# A minibinder on the helical face of a GHKL domain

The starting design was an 80-residue minibinder that laid its third and fourth helices against a largely helical face of a GHKL domain-containing protein from Leuconostoc mesenteroides. Nothing here was measured: every structure was predicted, and every verdict on binding was inferred from those models.

Target: MRSIYEDGLKNSPNVLNHGNHTLGSLTKIDIPAIKSILSNKIILALEKGIHIEFEIEQKWSTCHVDVFDYIRMLGILLDNAIEASEACSMAFINIAFITDNIKQEHRLIIENSTNQEFINIGHIFQDGVTSKGANRGIGLSNMQHILSNYEQAHIETEYSNYRFRQTLITQG

Starting design: SPLKDLPAWREFAEKIKAAKGKDKEKIVAFAKELVKDVEDIDELEAVLLEAYAKFDNEMSDAIQDFFIEVHKAVVKKKKQ

The two are predicted to dock like this:
């Protein structure tokens, strides 16, 4: 399966059309709560000077997990991406919603710039580790607790060359 | 329902933000009572989701715990 991120890099023209995809593509999110939190986080990121790319090929009208749990995880992932990328001189976040109809699989890819030369992936999921210290509920450990309720959901984490990627995978 | 729309949720969130100490037990109890008496569980769930999405930048631990407990109660009531 070829990722939207890879297709985006290969097929991205140097034109304003990618800028127009950010908000126009939100119409393909047909779950009101997901659209709402995504649009609010995109607006926040744009206000902070973060470059946003958002891609979705197929309309998302269903959710393979409880929608409340999904928007909690989506919020955590986006908050972490915004916090990490806003420290960068060339801040970006790439967001992709991928559907695999054969596997009945949804992939949410969130990739952000980071100024960190090293990331200990095991450490960032530990209980009590949050980006804000006393402000609980934003840390990746909380997302692991949510995921523990779902056999059909997991997260993949990748770091390379000052790019941090998290892929939330859910299956119907 | 006293939390039927976004203005009511915002007002309540301010009260939760000010709450301290043993208020977690009160939050859980209120969430259960809120759901027990609701006429339209699907409408409550829709407003809950919208409020959560709108309040994420104001999310203290207590406010997040309240949303979680209300949602648990909603799920339980829908199974009845």
């Amino acid at each position: 399966m070829r990722s939207i991120y890879e297709d985006g890099l290969k097929n991205s023209p140097n034109v304003l059309n990618h800028g127009n995809h950010t908000l126009g593509s939100l119409t393909k999110i047909d779950i009101p709560a997901i659209k709402s939190i995504l649009s609010n986080k995109i607006i926040l990121a744009l206000e902070k000077g973060i470059h946003i790319e958002f891609e979705i090929e197929q309309k998302w009208s269903t959710c393979h997990v409880d929608v409340f749990d999904y928007i909690r995880m989506l919020g955590i992932l986006l908050d972490n991406a915004i916090e990490a990328s806003e420290a960068c001189s060339m801040a970006f976040i790439n967001i992709a919603f991928i559907t695999d109809n054969i596997k009945q699989e949804h992939r949410l890819i969130i990739e952000n710039s980071t100024n960190q030369e090293f990331i200990n992936i095991g450490h960032i999921f530990q209980d009590g580790v949050t980006s804000k210290g006393a402000n609980r509920g934003i840390g990746l450990s909380n997302m692991q607790h949510i995921l523990s309720n779902y056999e059909q959901a997991h997260i993949e984490t990748e770091y390379s060359n000052y790019r941090f990627r998290q892929t939330l995978i859910t299956q119907g | 329902s006293p939390l039927k729309d976004l203005p009511a949720w915002r007002e309540f969130a301010e009260k939760i933000k000010a709450a301290k100490g043993k208020d977690k037990e009160k939050i859980v109890a209120f969430a259960k009572e809120l759901v027990k008496d609701v006429e339209d569980i699907d409408e409550l769930e829709a407003v809950l989701l919208e409020a959560y999405a709108k309040f994420d930048n104001e999310m203290s631990d207590a406010i997040q715990d309240f949303f979680i407990e209300v949602h648990k109660a909603v799920v339980k009531k829908k199974k009845q």

On binder helix 3, Leu49 rested against the target's Val67 and Phe68, and Tyr52 against its Phe68, Ile71 and Arg72. The binder's Ala53 sat on the target's Ser36 and Ile37, with a backbone hydrogen bond to Asn40. The binder's Asp56 formed a salt bridge with the target's Lys41 while lying near its Asp79, and the binder's Glu45 lay near another acid, the target's Asp66.

From binder helix 4, Phe67, Ile68 and His71 all met the target's Phe68. Ile68 also reached the target's Arg72, and His71 hydrogen-bonded to its Asp66. Each variant was made from the working design, meaning the best so far, and compared with it.

## Around the target's Phe68

We began with the binder mutation Leu49Gly, which made a far poorer predicted binder. Leucine had covered the target's Val67 and Phe68, and with glycine the complex could not be modelled with confidence. Removing the side chain probably left a gap in the packing that nothing else in this variant made up for.

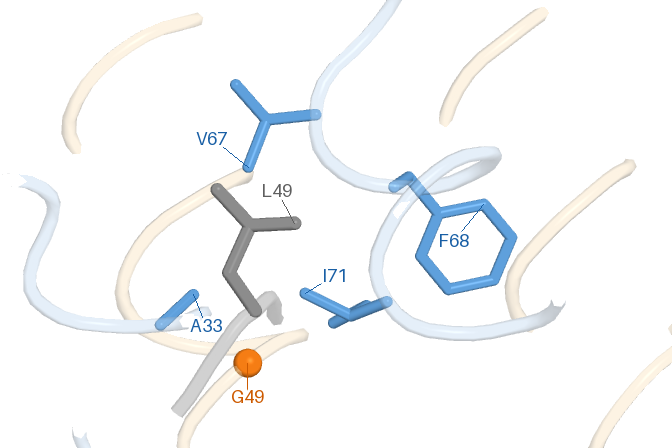
Leu49Gly laid onto the earlier pose, with the old side chain in gray, the new residue in orange and the target's Ala33, Val67, Phe68 and Ile71 in blue. The close-ups each come from a single predicted structure, whose polar contacts are dashed; the description keeps to bonds found in a majority of the models.

His71Tyr also gave a much poorer predicted binder. Tyrosine still lay against the target's Phe68, but the hydrogen bond to its Asp66 was gone. The longer ring may have held its polar group in the wrong place to replace that bond.

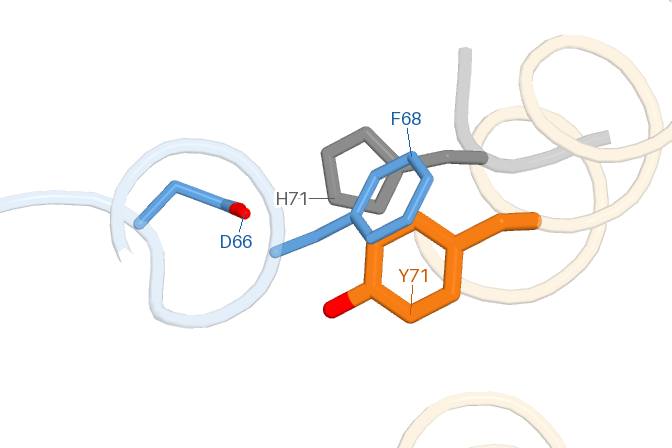
His71Tyr beside the target's Asp66 and Phe68.

With Tyr52Glu, Lys54Leu and Ile68Glu together, the variant was a far poorer predicted binder, and it had no reliable placement on the target. The binder's Lys54 had only grazed the target's Asn40, but its Tyr52 and Ile68 had both pressed on the target's Phe68 and Arg72. Glutamate can pair with arginine, yet burying its charge beside an aromatic ring is costly. That was a plausible cause, though the mutations were not tested separately.

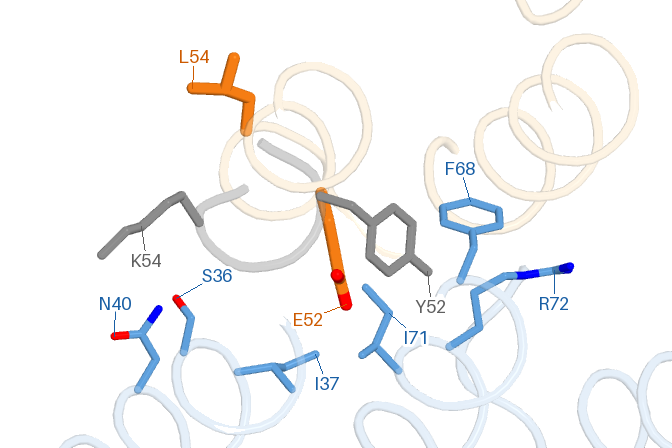
Tyr52Glu and Lys54Leu laid onto the earlier pose, near the target's Ser36, Ile37, Asn40, Phe68, Ile71 and Arg72.

Gln64Met produced a poorer predicted binder. Glutamine had just brushed the target's Arg72 and Arg136, while methionine made no lasting contact, and the binder's Phe67 lost its hold on the target's Phe68. A polar amide may suit these charged surroundings better than a hydrophobic side chain.

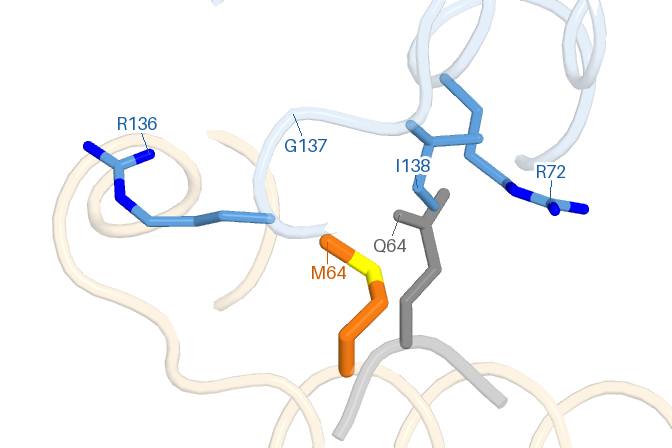
Gln64Met near the target's Arg72, Arg136, Gly137 and Ile138.

Leu49Asn was a far poorer predicted binder, with no dependable model of the complex. Asparagine is close to leucine in shape, but its amide needs hydrogen-bond partners, which the side chains of the target's Val67 and Phe68 could not supply. The patch seemed a poor home for a polar group.

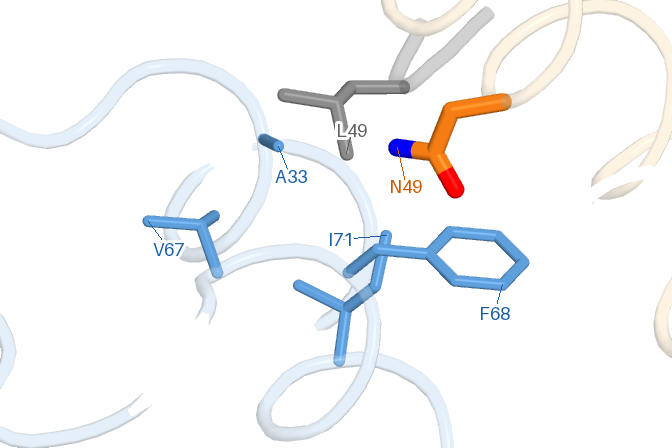
Leu49Asn laid onto the earlier pose, facing the target's Ala33, Val67, Phe68 and Ile71.

His71Leu led to a poorer predicted binder. Leucine kept contact with the target's Phe68 but could not hydrogen-bond to its Asp66, and the binder shifted. Its Leu49 left the target's Val67 and Phe68 for Ser36, its Tyr52 traded the target's Phe68 for Ile37, and its Asp61 gained a backbone hydrogen bond with the target's Arg72. The histidine had apparently helped to set the original position, and the new contacts did not repay the losses.

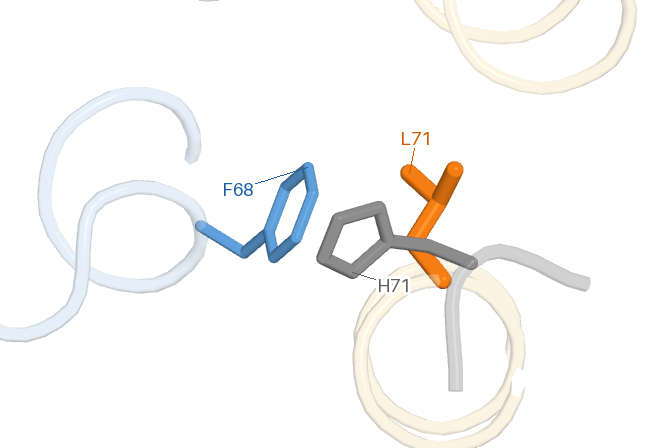
His71Leu beside the target's Phe68, with the old binder laid onto the new pose.

Combining Asp61Gln, Gln64Tyr and Phe67Met gave a much poorer predicted binder whose position on the target was uncertain. The binder's Asp61 had been in only glancing contact with the target's Asn135, as had its Gln64 with the target's Arg72 and Arg136. The binder's Phe67 had leaned on the target's Phe68. Losing an acid, adding bulk or giving up the aromatic contact could each have contributed.

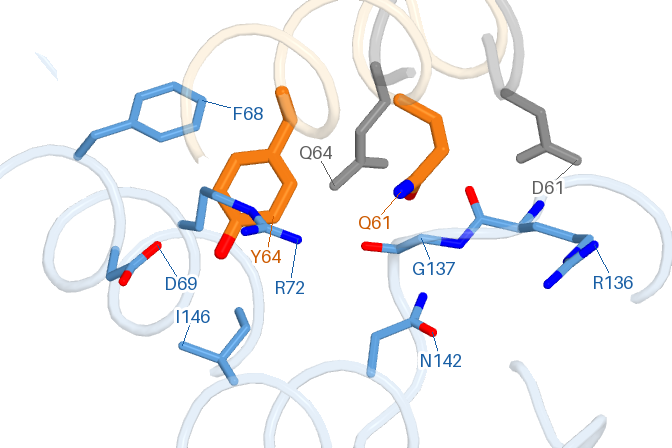
Asp61Gln and Gln64Tyr laid onto the earlier pose, with the target's Phe68, Asp69, Arg72, Arg136, Gly137, Asn142 and Ile146.

Leu49Ala, Lys54His and Phe67Met together likewise made a far poorer predicted binder, and no trustworthy pose emerged. The binder's Lys54 had been marginal, but its Leu49 and Phe67 had both touched the target's Phe68. Thinning the cover on that ring from both helices may have been too much, although no single mutation could be blamed.

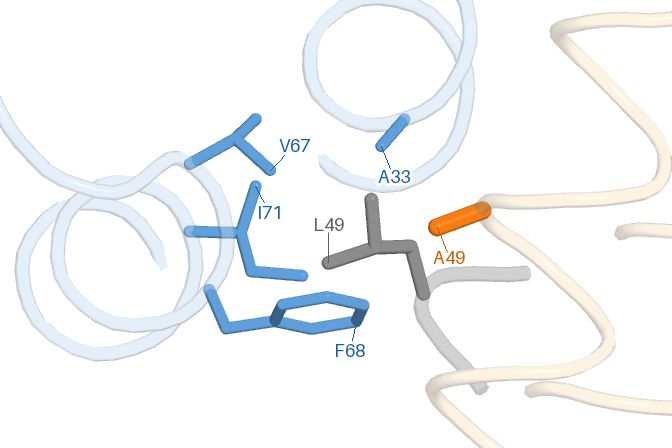
Leu49Ala opposite the target's Ala33, Val67, Phe68 and Ile71.

The variant carrying Gln64Trp, Phe67Leu and Ile68Leu was a much poorer predicted binder, again without a convincing fit. The binder's Phe67 and Ile68, both partners of the target's Phe68, stayed hydrophobic but changed shape, while a large ring replaced the glutamine near the target's Arg72. Hydrophobic character alone did not seem to be enough here. The starting design remained the working design.

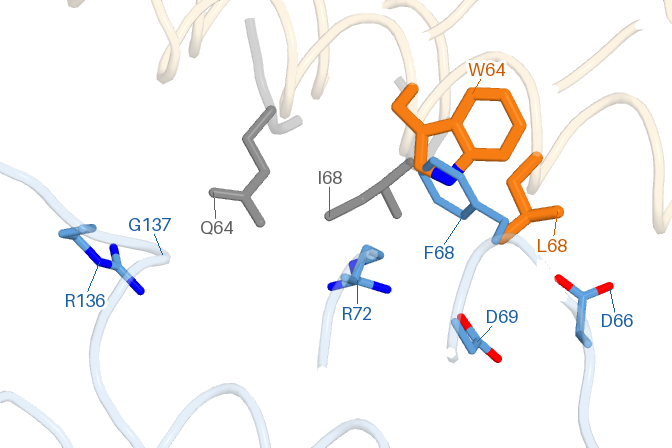
Gln64Trp and Ile68Leu laid onto the earlier pose, near the target's Asp66, Phe68, Asp69, Arg72, Arg136 and Gly137.

## The target's Lys41 and binder helix 1

Asp56Asn made a better predicted binder. Aspartate had formed a salt bridge with the target's Lys41, but had also sat close to the negative charge of its Asp79. Asparagine kept a hydrogen bond to that lysine and packed against both it and the target's Ile37.

The binder's neighboring residues joined in. Its Lys54 gained a backbone hydrogen bond to the target's Asn40, and its Asn57 bonded to the backbone of Asn40 and settled against Lys41. Removing the repulsion probably let this end of helix 3 sit more snugly, showing why a salt bridge has to be judged along with the other charges nearby. The mutation was carried forward.

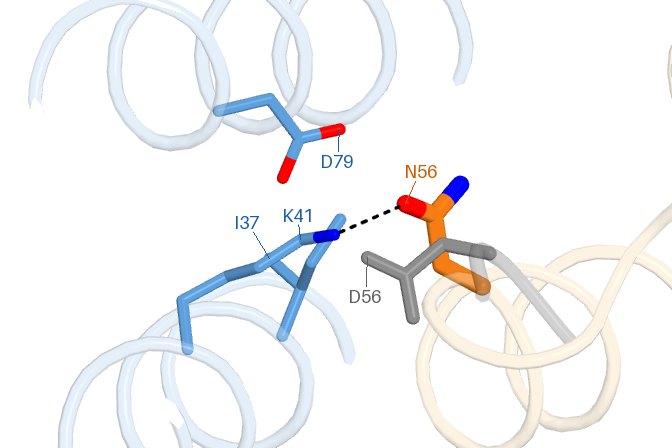
Asp56Asn with the target's Ile37, Lys41 and Asp79.

Ala8Lys gave a better predicted binder too, and was added to the working design. Neither residue at this helix 1 position made steady contact with the target, so the contacts did not explain the gain.

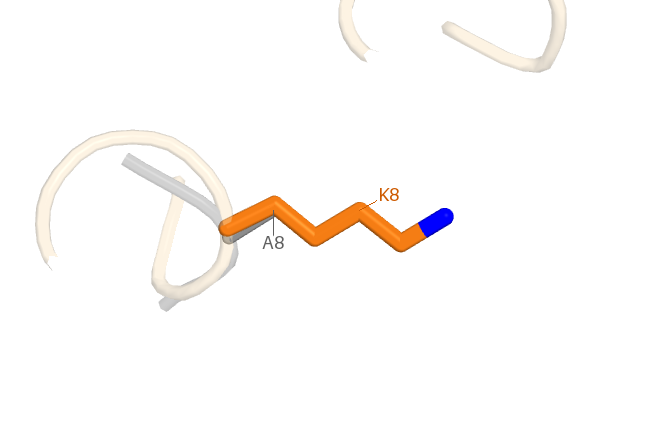
Ala8Lys, with no target residue close enough to be drawn.

## Along binder helices 3 and 4

His71Ile was a far poorer predicted binder than the updated working design. Histidine had linked the target's Asp66 and Phe68, and with isoleucine the binder could not be placed with confidence. As with tyrosine and leucine, giving up the hydrogen bond seemed costly when the rest of the interface was left unchanged.

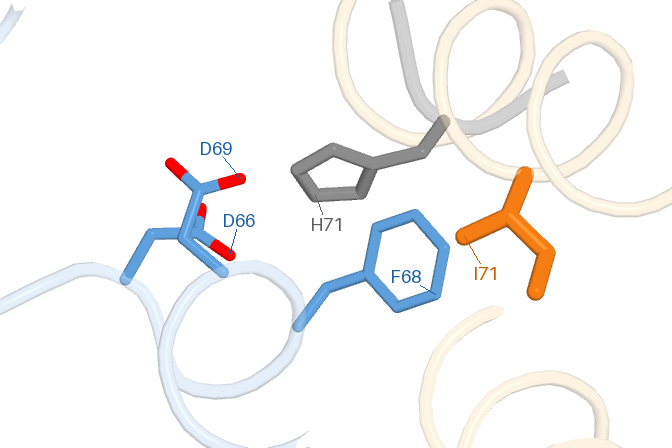
His71Ile near the target's Asp66, Phe68 and Asp69.

Leu49Phe, Tyr52Met and Gln64Arg together yielded a much poorer predicted binder with no well-defined pose. By now the binder's Leu49 nestled among the target's Ala33, Val67, Phe68 and Ile71, where phenylalanine may have been too large. The binder's Tyr52 had spanned the target's Phe68, Ile71 and Arg72. Its Gln64 had no steady partner, but arginine there would have brought positive charge toward the target's arginines. These effects could not be told apart.

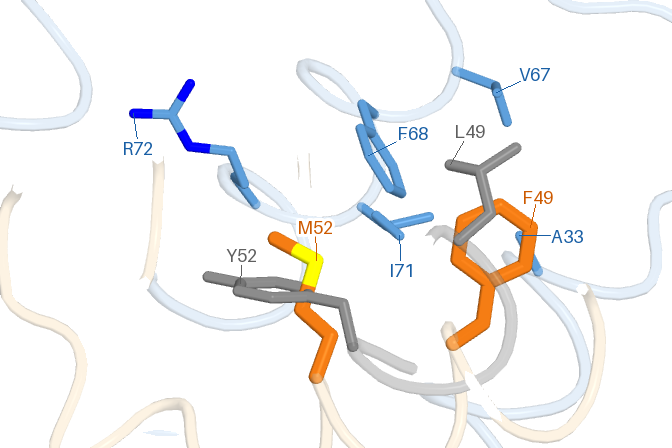
Leu49Phe and Tyr52Met against the target's Ala33, Val67, Phe68, Ile71 and Arg72.

Asn57Arg, Ile68Val and His71Ser also added up to a far poorer predicted binder, and the modelled complex was unreliable. The binder's Asn57 had hydrogen-bonded to the target's Lys41 and the backbone of its Asn40, so arginine put like charges close together. Valine and serine both shortened side chains that had reached the target's Phe68, and the histidine that bonded to its Asp66 was gone. Any of these could have mattered.

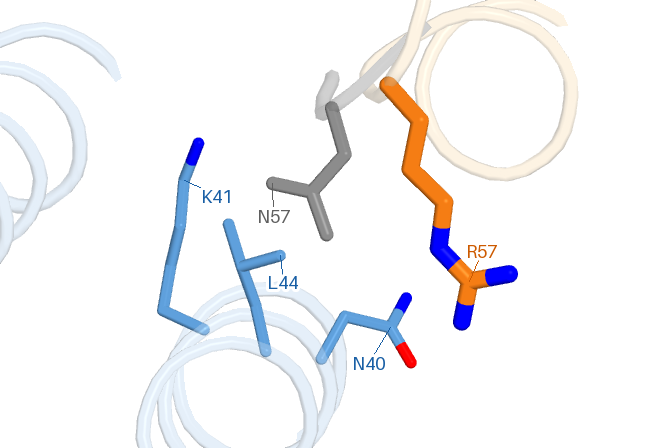
Asn57Arg laid onto the earlier pose, beside the target's Asn40, Lys41 and Leu44.

Asn57Gln on its own was a poorer predicted binder. Glutamine kept the hydrogen bond to the target's Lys41 and touched its Leu44, but lost the bond to the backbone of Asn40 and the packing on Lys41. The binder's Glu50 gained a hydrogen bond to the target's Ser36, while its Asn56 came away from the target's Ile37. One extra methylene seemed to make the amide too long for this spot.

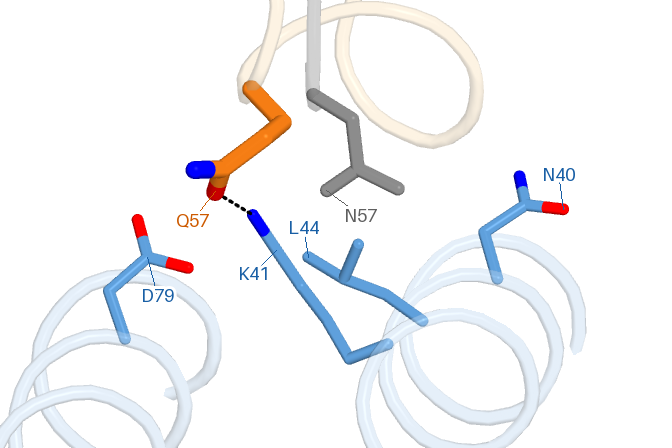
Asn57Gln among the target's Asn40, Lys41, Leu44 and Asp79.

Val38Ile, Leu49Gly and His71Ile together made a better predicted binder, and all three entered the working design. Position 38, in a binder loop, had no steady target contact before or after. The binder's Gly49 only skimmed the target's Ala33, Phe68 and Ile71, and its Ile71 lay on the target's Phe68 without the histidine's bond to Asp66.

The binder also moved. Its Glu45 was no longer close to the target's Asp66 and now packed on Phe68. Its Ala46 met the target's Pro32, its Glu50 hydrogen-bonded to the target's Ser36, and its Tyr52 let go of the target's Phe68 and Arg72.

Leu49Gly alone had done badly in the starting design, as had His71Ile alone in the working design. One reading was that glycine made room for helix 3 to settle differently, in a position that suited isoleucine and eased the repulsion between the acids. The share of each mutation, including Val38Ile, remained unknown.

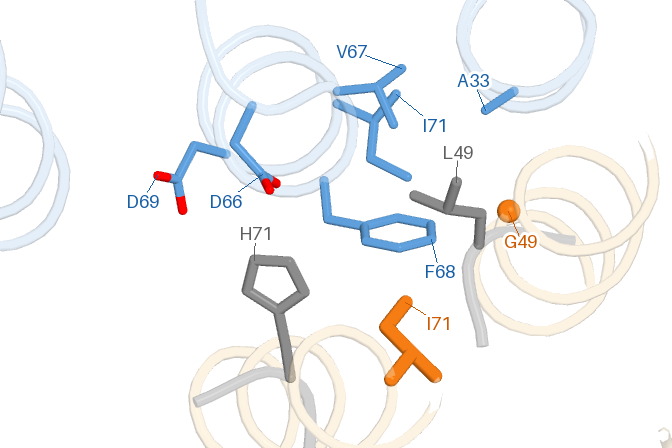
Leu49Gly and His71Ile with the target's Ala33, Asp66, Val67, Phe68, Asp69 and Ile71.

Asp65Tyr gave a far poorer predicted binder, with no credible pose, and was not kept. The binder's aspartate had formed a salt bridge with the target's Arg72 and a hydrogen bond with its Asn142. A bulky, neutral ring could not supply that charge and probably crowded the site.

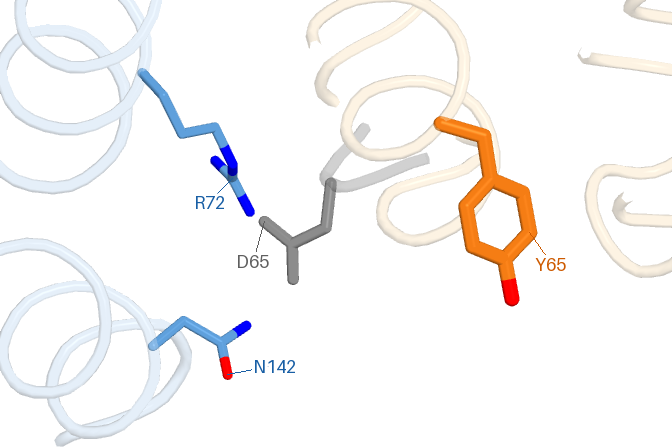
Asp65Tyr laid onto the earlier pose, next to the target's Arg72 and Asn142.

## The whole interface

The best design overall carried Ala8Lys, Val38Ile, Leu49Gly, Asp56Asn and His71Ile. It was a far better predicted binder than the starting design, and its interface was modelled with confidence.

Final design: SPLKDLPKWREFAEKIKAAKGKDKEKIVAFAKELVKDIEDIDELEAVLGEAYAKFNNEMSDAIQDFFIEVIKAVVKKKKQ

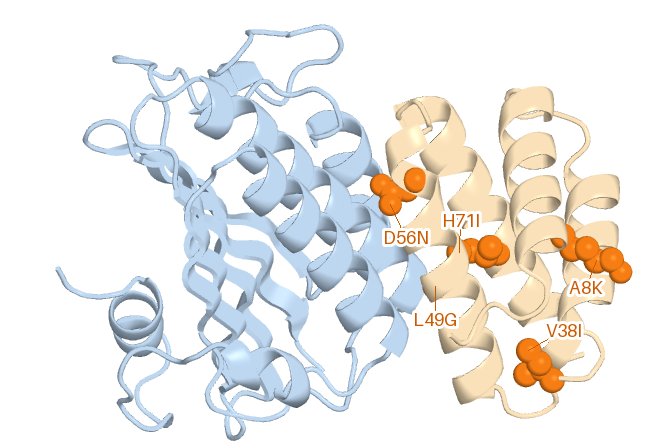
The final complex, with the target in pale blue, the binder in pale orange and the side chains that differ from the start as orange spheres.

The predictions favored close, largely nonpolar cover of the target's Phe68. In the final model this came from the binder's Leu48, Ile68, Ile71 and Val75, along with packing by Glu45 and Lys72, the latter also forming a salt bridge with the target's Asp69. Further along, the binder's Tyr52 lay on the target's Ile37 and Ile71, and its small Ala53 fitted against the target's Ser36 and Ile37.

Near the target's Lys41, the predictions favored short, neutral amides at binder positions 56 and 57. Around its Arg72, they favored an acid at binder position 65 and glutamine over methionine at 64, with the binder's Asp61 adding a salt bridge.

They disfavored an acid near the target's Asp79, a longer side chain at binder position 57 and a bulky ring at 65. Binder positions 49 and 71 were best treated together: leucine with histidine suited the original pose, glycine with isoleucine (alongside Val38Ile) suited the shifted one, and every variant that changed only one of the pair was a poorer predicted binder.